Mutations in a nanobody against a peptidyl-prolyl cis-trans isomerase

The target was a peptidyl-prolyl cis-trans isomerase from Thiotrichaceae: MHRTIQNNSQIRWRYRLLLANGELFEANENEQGDTLHLGQDEIHPNLESVLPGLSEGEEVRFLISAEEAFGARDSDAIQTLSLSGFPGNQTPQPDQIISFTLPSGQEVPGHIMAVSADSVTVDFNHPLAGHNIVLEVEILEILE

The starting nanobody, numbered sequentially along its chain, was: EVQLVESGGGLVQAGGSLRLSCVASGITIYYGKMAWYRQPPGNERDWVATISAIFKSYADSVKGRFTVSRDNAKNTLYLQMNSLEPEDTATYYCWDDENDIWGQGTLVTVSS

Predicted structure:
């Protein structure tokens, strides 16, 4: 009888992180997998919570709600900026992700949601905030 | 101008701790894959740690002692190094996968 993953287990695993529409967002591509030590802040905690109880060799697909994954989108992080404030050599386009320098000097990524004649709506949320996601896991080995 | 600049290296006694920083400019670190590598004196560059959007991974030699993290608001990648050993002596480099860009490195020396 194989052990199951516990809250502090060490495992070797592969994963795929998908948007609800099936689009791949991230995966480990190492054929041998990666080592993960649970309880050590090595995986996003809301995703970590689905792993205890799984067995070596198991392949599992989890549907994780936005609230339980990366959270709801923060409406305060969606801002409308003047188009005149963008570099004059390019007009931003919907769905672009571009770097912004805030008045504080911080650099942050922003997702261009919409462009109008004089303004641009930019979403500064985590790209997965507000999304239901699918986490596909393969447990290659339980090490400890 | 696109740069990664490491800092925080120095001389530390065995058992001590250091935190390295890697500040990105001209690129945005945006939940993509970044990594720390190290080059011990007279040796090749070895992988140390990787961070991606949901996951962190570590070389066996540093697991449990080193922690990678990042602060997207400060465009900075960190490596917290605890329980340092003389074999951790190396020049440490950060690397950005998307742009295949390396920093110039910061030297860490661990004395016994």

No binder described here was made or tested; all structures and binding effects are predictions.

With Phe55Leu, the first candidate was predicted to rank below the starting design as a binder. Phe55, in CDR2, had rested against the target's strand residues Trp13, Tyr15, Asp34 and Leu36. The mutant could not be placed reliably, so it was only an inference that leucine covered this largely hydrophobic patch less well. Phe55 stayed.

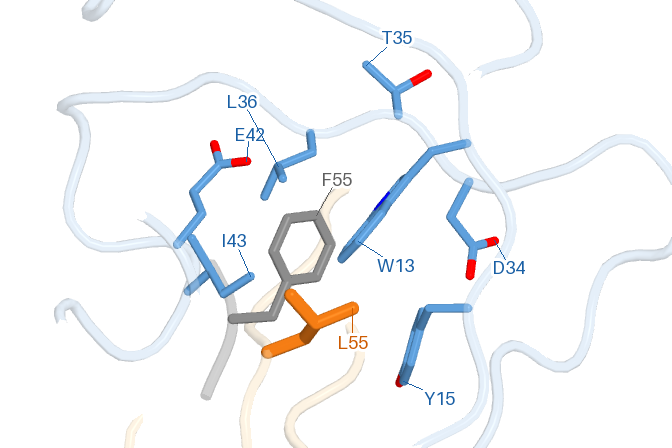
Phe55Leu near target Trp13, Tyr15, Asp34 and Leu36, with the old side chain gray, the new one orange and target residues blue. Throughout, dashed lines are the polar contacts of just the one model drawn; the text follows the consensus of the predictions, so the two can differ.

According to the structural model, Tyr31Trp left binding essentially unaffected. In CDR1, tyrosine had contacted the target's His126 and Pro127, while tryptophan contacted Ile97 and Pro127. The trade appeared to be an even one, and Tyr31 was retained.

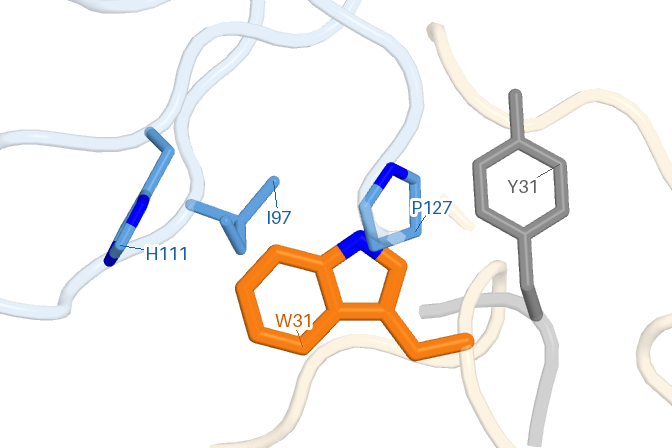
Tyr31Trp near target Ile97, His111 and Pro127, with the old binder laid onto the new pose.

Phe55Pro was evaluated next, and gave a far looser predicted binder than the starting design. No dependable complex emerged. Proline removes the aromatic ring that lay against the target's Trp13 and Tyr15 and also constrains the backbone, either of which may have hurt. It was dropped.

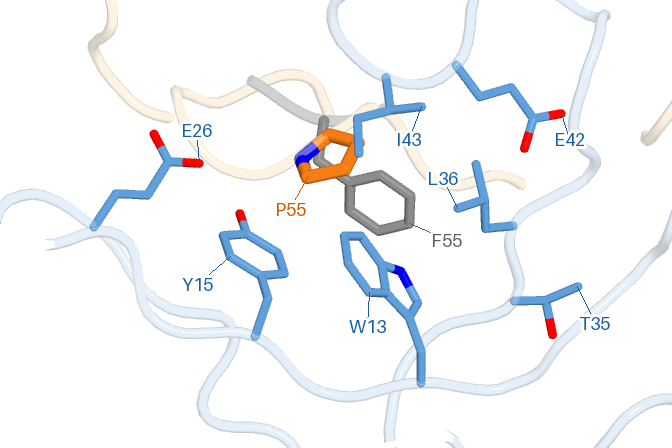
Phe55Pro laid onto the earlier pose, near target Trp13, Tyr15 and Leu36.

The predicted outcome of Ser52Asn was a gain in binding. In CDR2, serine had hydrogen-bonded to the target's Tyr15 and Glu26. Asparagine instead lay against Glu26, and the binder's Lys33 gained a salt bridge to target Glu29, which together may have outweighed the lost hydrogen bonds. This candidate became the best design so far.

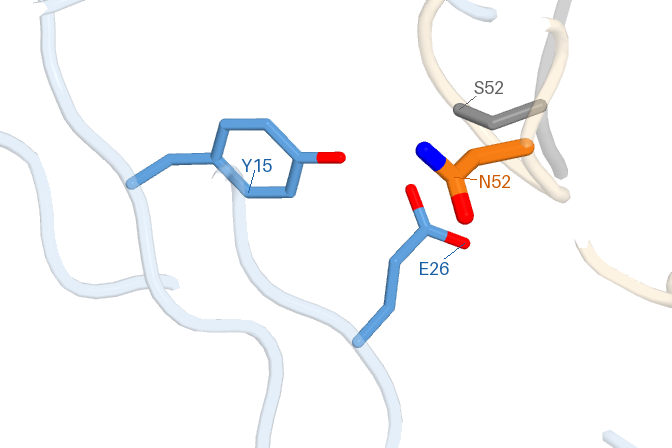
Ser52Asn beside target Tyr15 and Glu26.

The binder was then modified through Ile27Phe, and its predicted affinity held steady. Ile27, in CDR1, had only grazed the target's Ser99, and phenylalanine found no consistent partner, so the larger ring apparently had nothing to add. It was not kept.

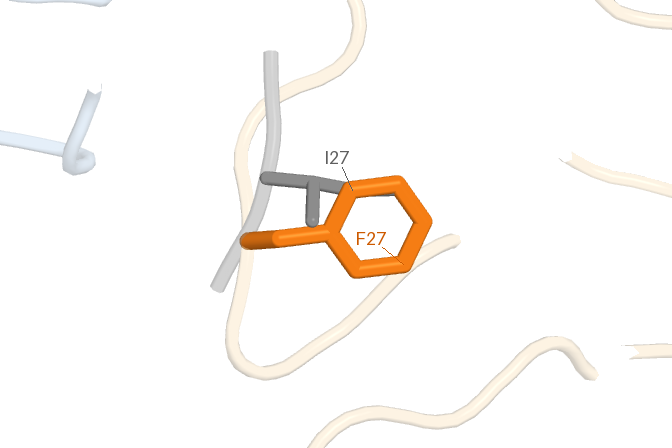
Ile27Phe, with no target residue close enough to draw.

Ile54Asn + Phe55Ile left the binder's modelled hold far looser than that of the best design so far. Ile54, in CDR2, had nestled among the target's Tyr15, His44, Leu47 and Phe70, beside the patch covered by Phe55. The candidate's placement was uncertain. A polar amide in a hydrophobic site and the loss of the neighboring ring were both plausible costs, but they could not be separated. Both mutations were discarded.

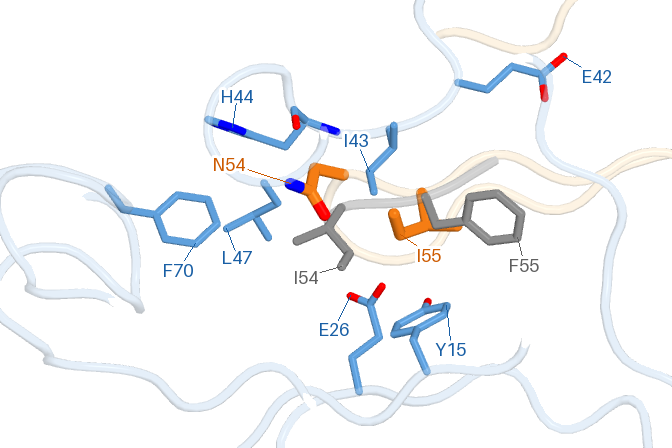
Ile54Asn + Phe55Ile laid onto the earlier pose, near target Tyr15, His44, Leu47 and Phe70.

With Ile27Leu, the binder was predicted to rank alongside the best design so far. Leucine brushed the target's Ser99 as lightly as isoleucine had. The binder's Lys56 lost its packing against target Glu42, at no evident cost. Ile27 stayed.

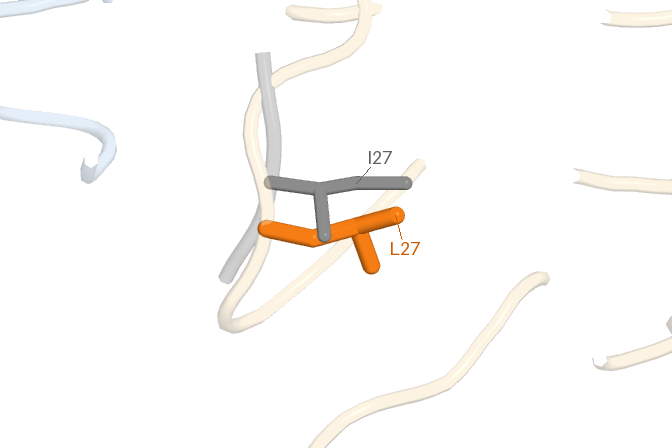
Ile27Leu, with no target residue within drawing range.

According to the structural model, Phe55Leu + Tyr58Glu greatly decreased binding. Tyr58, in CDR2, had leaned on the target's Glu42, so a glutamate there might have been repelled, adding to the cost seen earlier for Phe55Leu alone. Without a trustworthy model of the complex, this remained a guess. The pair was set aside.

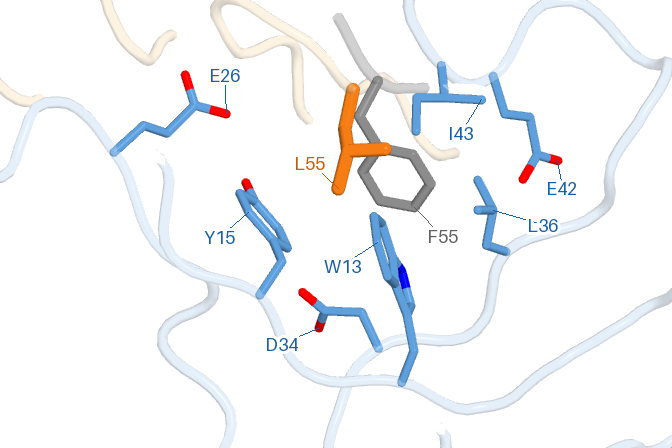
The Phe55Leu mutation of this pair, near target Trp13, Tyr15, Leu36 and Glu42.

Lys33Arg + Ala53Glu was evaluated next, and gave a tighter predicted binder than the best design so far. In CDR1, Arg33 preserved the salt bridge to the target's Glu29, lay against that residue and hydrogen-bonded to the backbone of target Ala27. In CDR2, Glu53 kept alanine's backbone hydrogen bond to target Glu26 and reached Phe25 and His126, hydrogen-bonding to the histidine. The longer side chains seemed to more than offset a new close approach of like charges, binder Asp97 and target Glu29. Neither mutation could be credited alone, and both were carried forward.

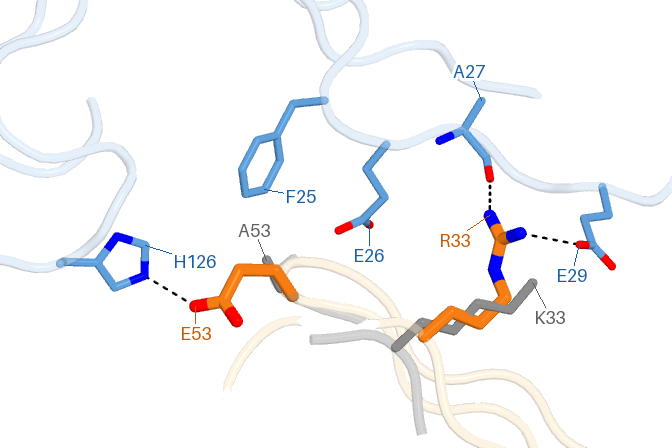
Lys33Arg + Ala53Glu with target Phe25, Glu26, Ala27, Glu29 and His126.

The computed outcome of Tyr30Ala was a gain in binding. This CDR1 position touched the target's Pro109 both before and after. The new contacts lay elsewhere: binder Thr28 met target Ile98, and the binder's framework residue Ala73 met target Gln106 and formed a backbone-to-backbone hydrogen bond with Glu107. Removing the bulky ring may have let the nanobody settle closer to these strands. Ala30 joined the best design so far.

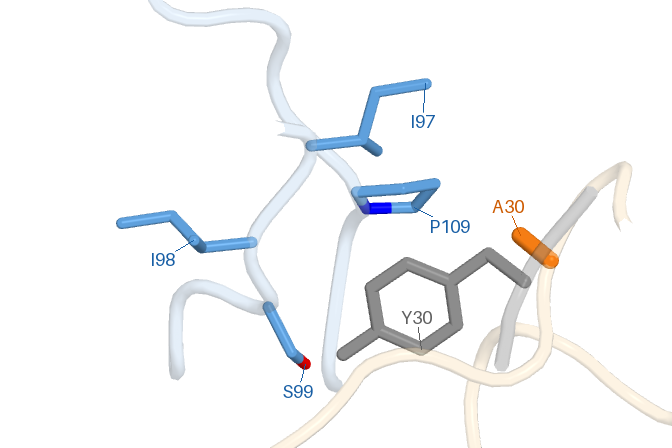
Tyr30Ala near target Ile97, Ile98, Ser99 and Pro109.

The binder was next modified through Arg33Gln, and its predicted affinity fell sharply. Glutamine still touched the target's Glu29 and hydrogen-bonded to it, but the salt bridge and the bond to the Ala27 backbone were gone. Binder Ser57 also lost contact with target Asp34. A neutral hydrogen bond was apparently a poor substitute for arginine's charge and reach, and Arg33 stayed.

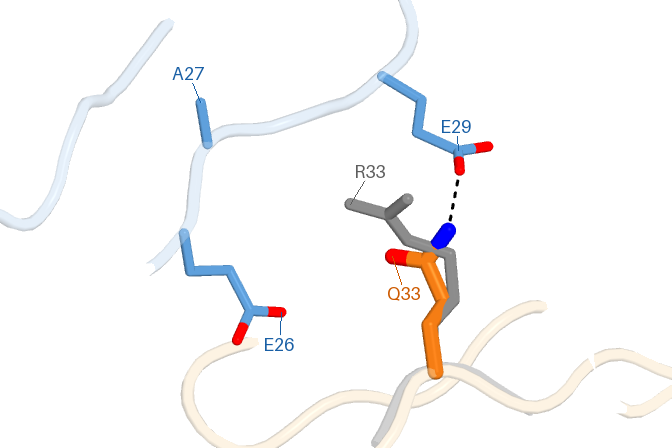
Arg33Gln beside target Glu26, Ala27 and Glu29.

Ile54Val left the binder's modelled hold about as it was. Like isoleucine, valine sat against the target's Tyr15, Leu17, His44 and Leu47 and made backbone hydrogen bonds to Glu26 and His44; it also rested against Glu26. A slightly smaller branched hydrophobe seemed sufficient but offered no clear advantage, so Ile54 was retained.

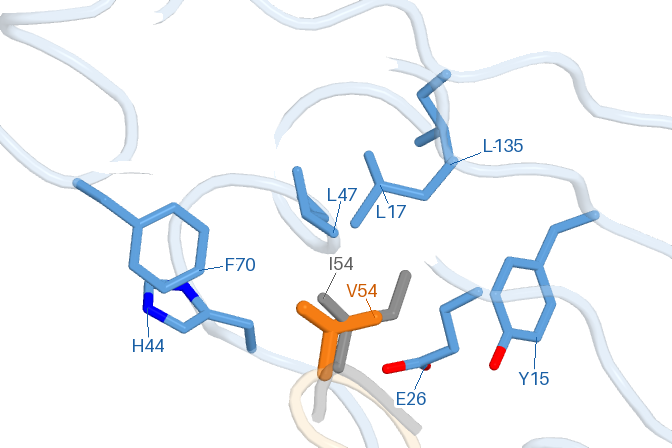
Ile54Val among target Tyr15, Leu17, Glu26, His44 and Leu47.

With Ile27Tyr, the binder was expected to rank level with the best design so far. The faint contact with target Ser99 gave way to no persistent contact at all, as it had with phenylalanine. Binder Lys56 lost its salt bridge to target Asp41 without an apparent penalty. The mutation was not adopted.

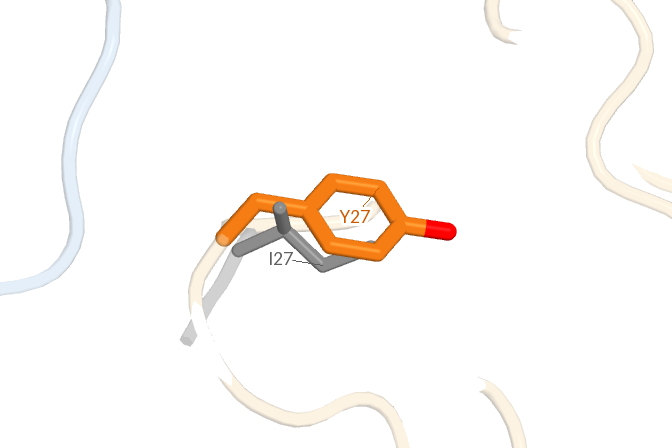
Ile27Tyr, with no target residue near enough to show.

According to the structural model, Ile27Asp + Phe55Leu greatly weakened binding. Asp27 only skimmed the target's Ile97 and Ile98. Leu55 kept target Tyr15 and Asp34 and gained Ile43 and a backbone hydrogen bond to Glu26, but no longer reached Trp13 or Leu36. Binder Ile54 shifted its packing from target His44 to Glu26, while binder Tyr31 and Ser57 lost target His126 and Asp34, respectively. Given the first candidate, leucine probably caused part of the loss, though aspartate may have contributed. Neither was kept.

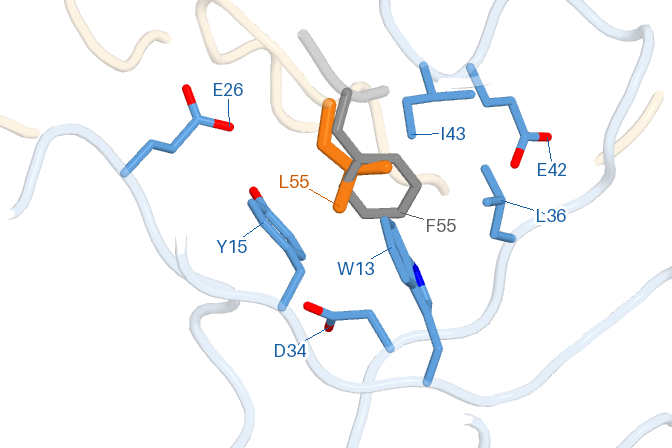
The Phe55Leu mutation of this candidate, with target Trp13, Tyr15, Asp34, Leu36 and Ile43.

Thr28Pro + Asn52Asp was then evaluated, and gave a far looser predicted binder than the best design so far. Thr28, in CDR1, had lain along the target's Ile97, Ile98 and Ser99, and Asn52 against its Glu26. The new complex was too uncertain for contacts to explain the result. Proline may have distorted the loop, or aspartate may have been repelled by Glu26. Both were dropped.

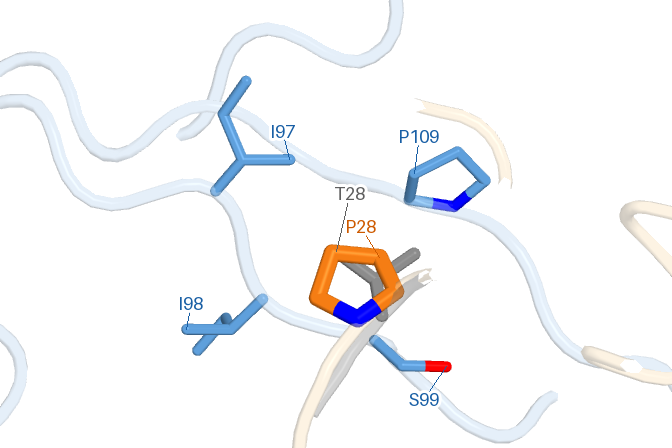
Thr28Pro laid onto the earlier pose, near target Ile97, Ile98, Ser99 and Pro109.

The best design overall carried Tyr30Ala + Lys33Arg + Ser52Asn + Ala53Glu. It was predicted to bind far better than the start, with a confidently modelled interface. Its sequence was: EVQLVESGGGLVQAGGSLRLSCVASGITIAYGRMAWYRQPPGNERDWVATINEIFKSYADSVKGRFTVSRDNAKNTLYLQMNSLEPEDTATYYCWDDENDIWGQGTLVTVSS

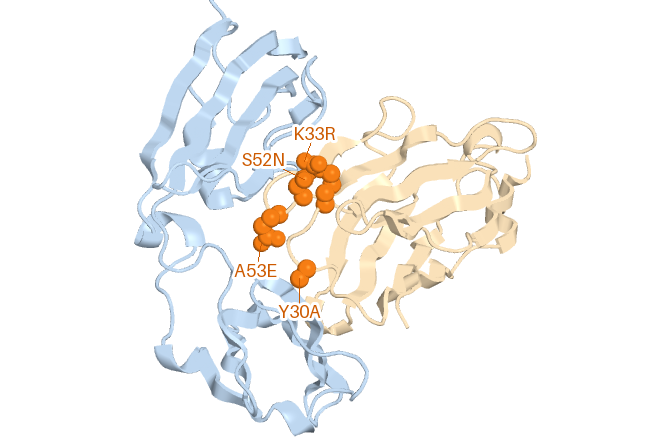
The whole final complex, with the target pale blue, the binder pale orange and side chains that differ from the start as orange spheres.

The predictions favored a binder anchored by CDR2, with phenylalanine at 55 against the target's Trp13, Tyr15 and Leu36, and a branched hydrophobe at 54, isoleucine or valine, against its Leu17 and Leu47. Around this core they favored asparagine at 52 and the pairing of glutamate at 53, reaching target His126, with a positively charged arginine at 33, facing target Glu29. In CDR1, a small alanine was preferred to tyrosine at 30, either tyrosine or tryptophan served at 31, and swapping hydrophobic or aromatic residues at 27 gained nothing. The predictions argued against leucine or proline at 55 and neutral glutamine at 33. Less certainly, since these came only in pairs, they also disfavored a polar residue at 54, proline at 28, and acidic residues at 52 and 58, next to the target's own glutamates.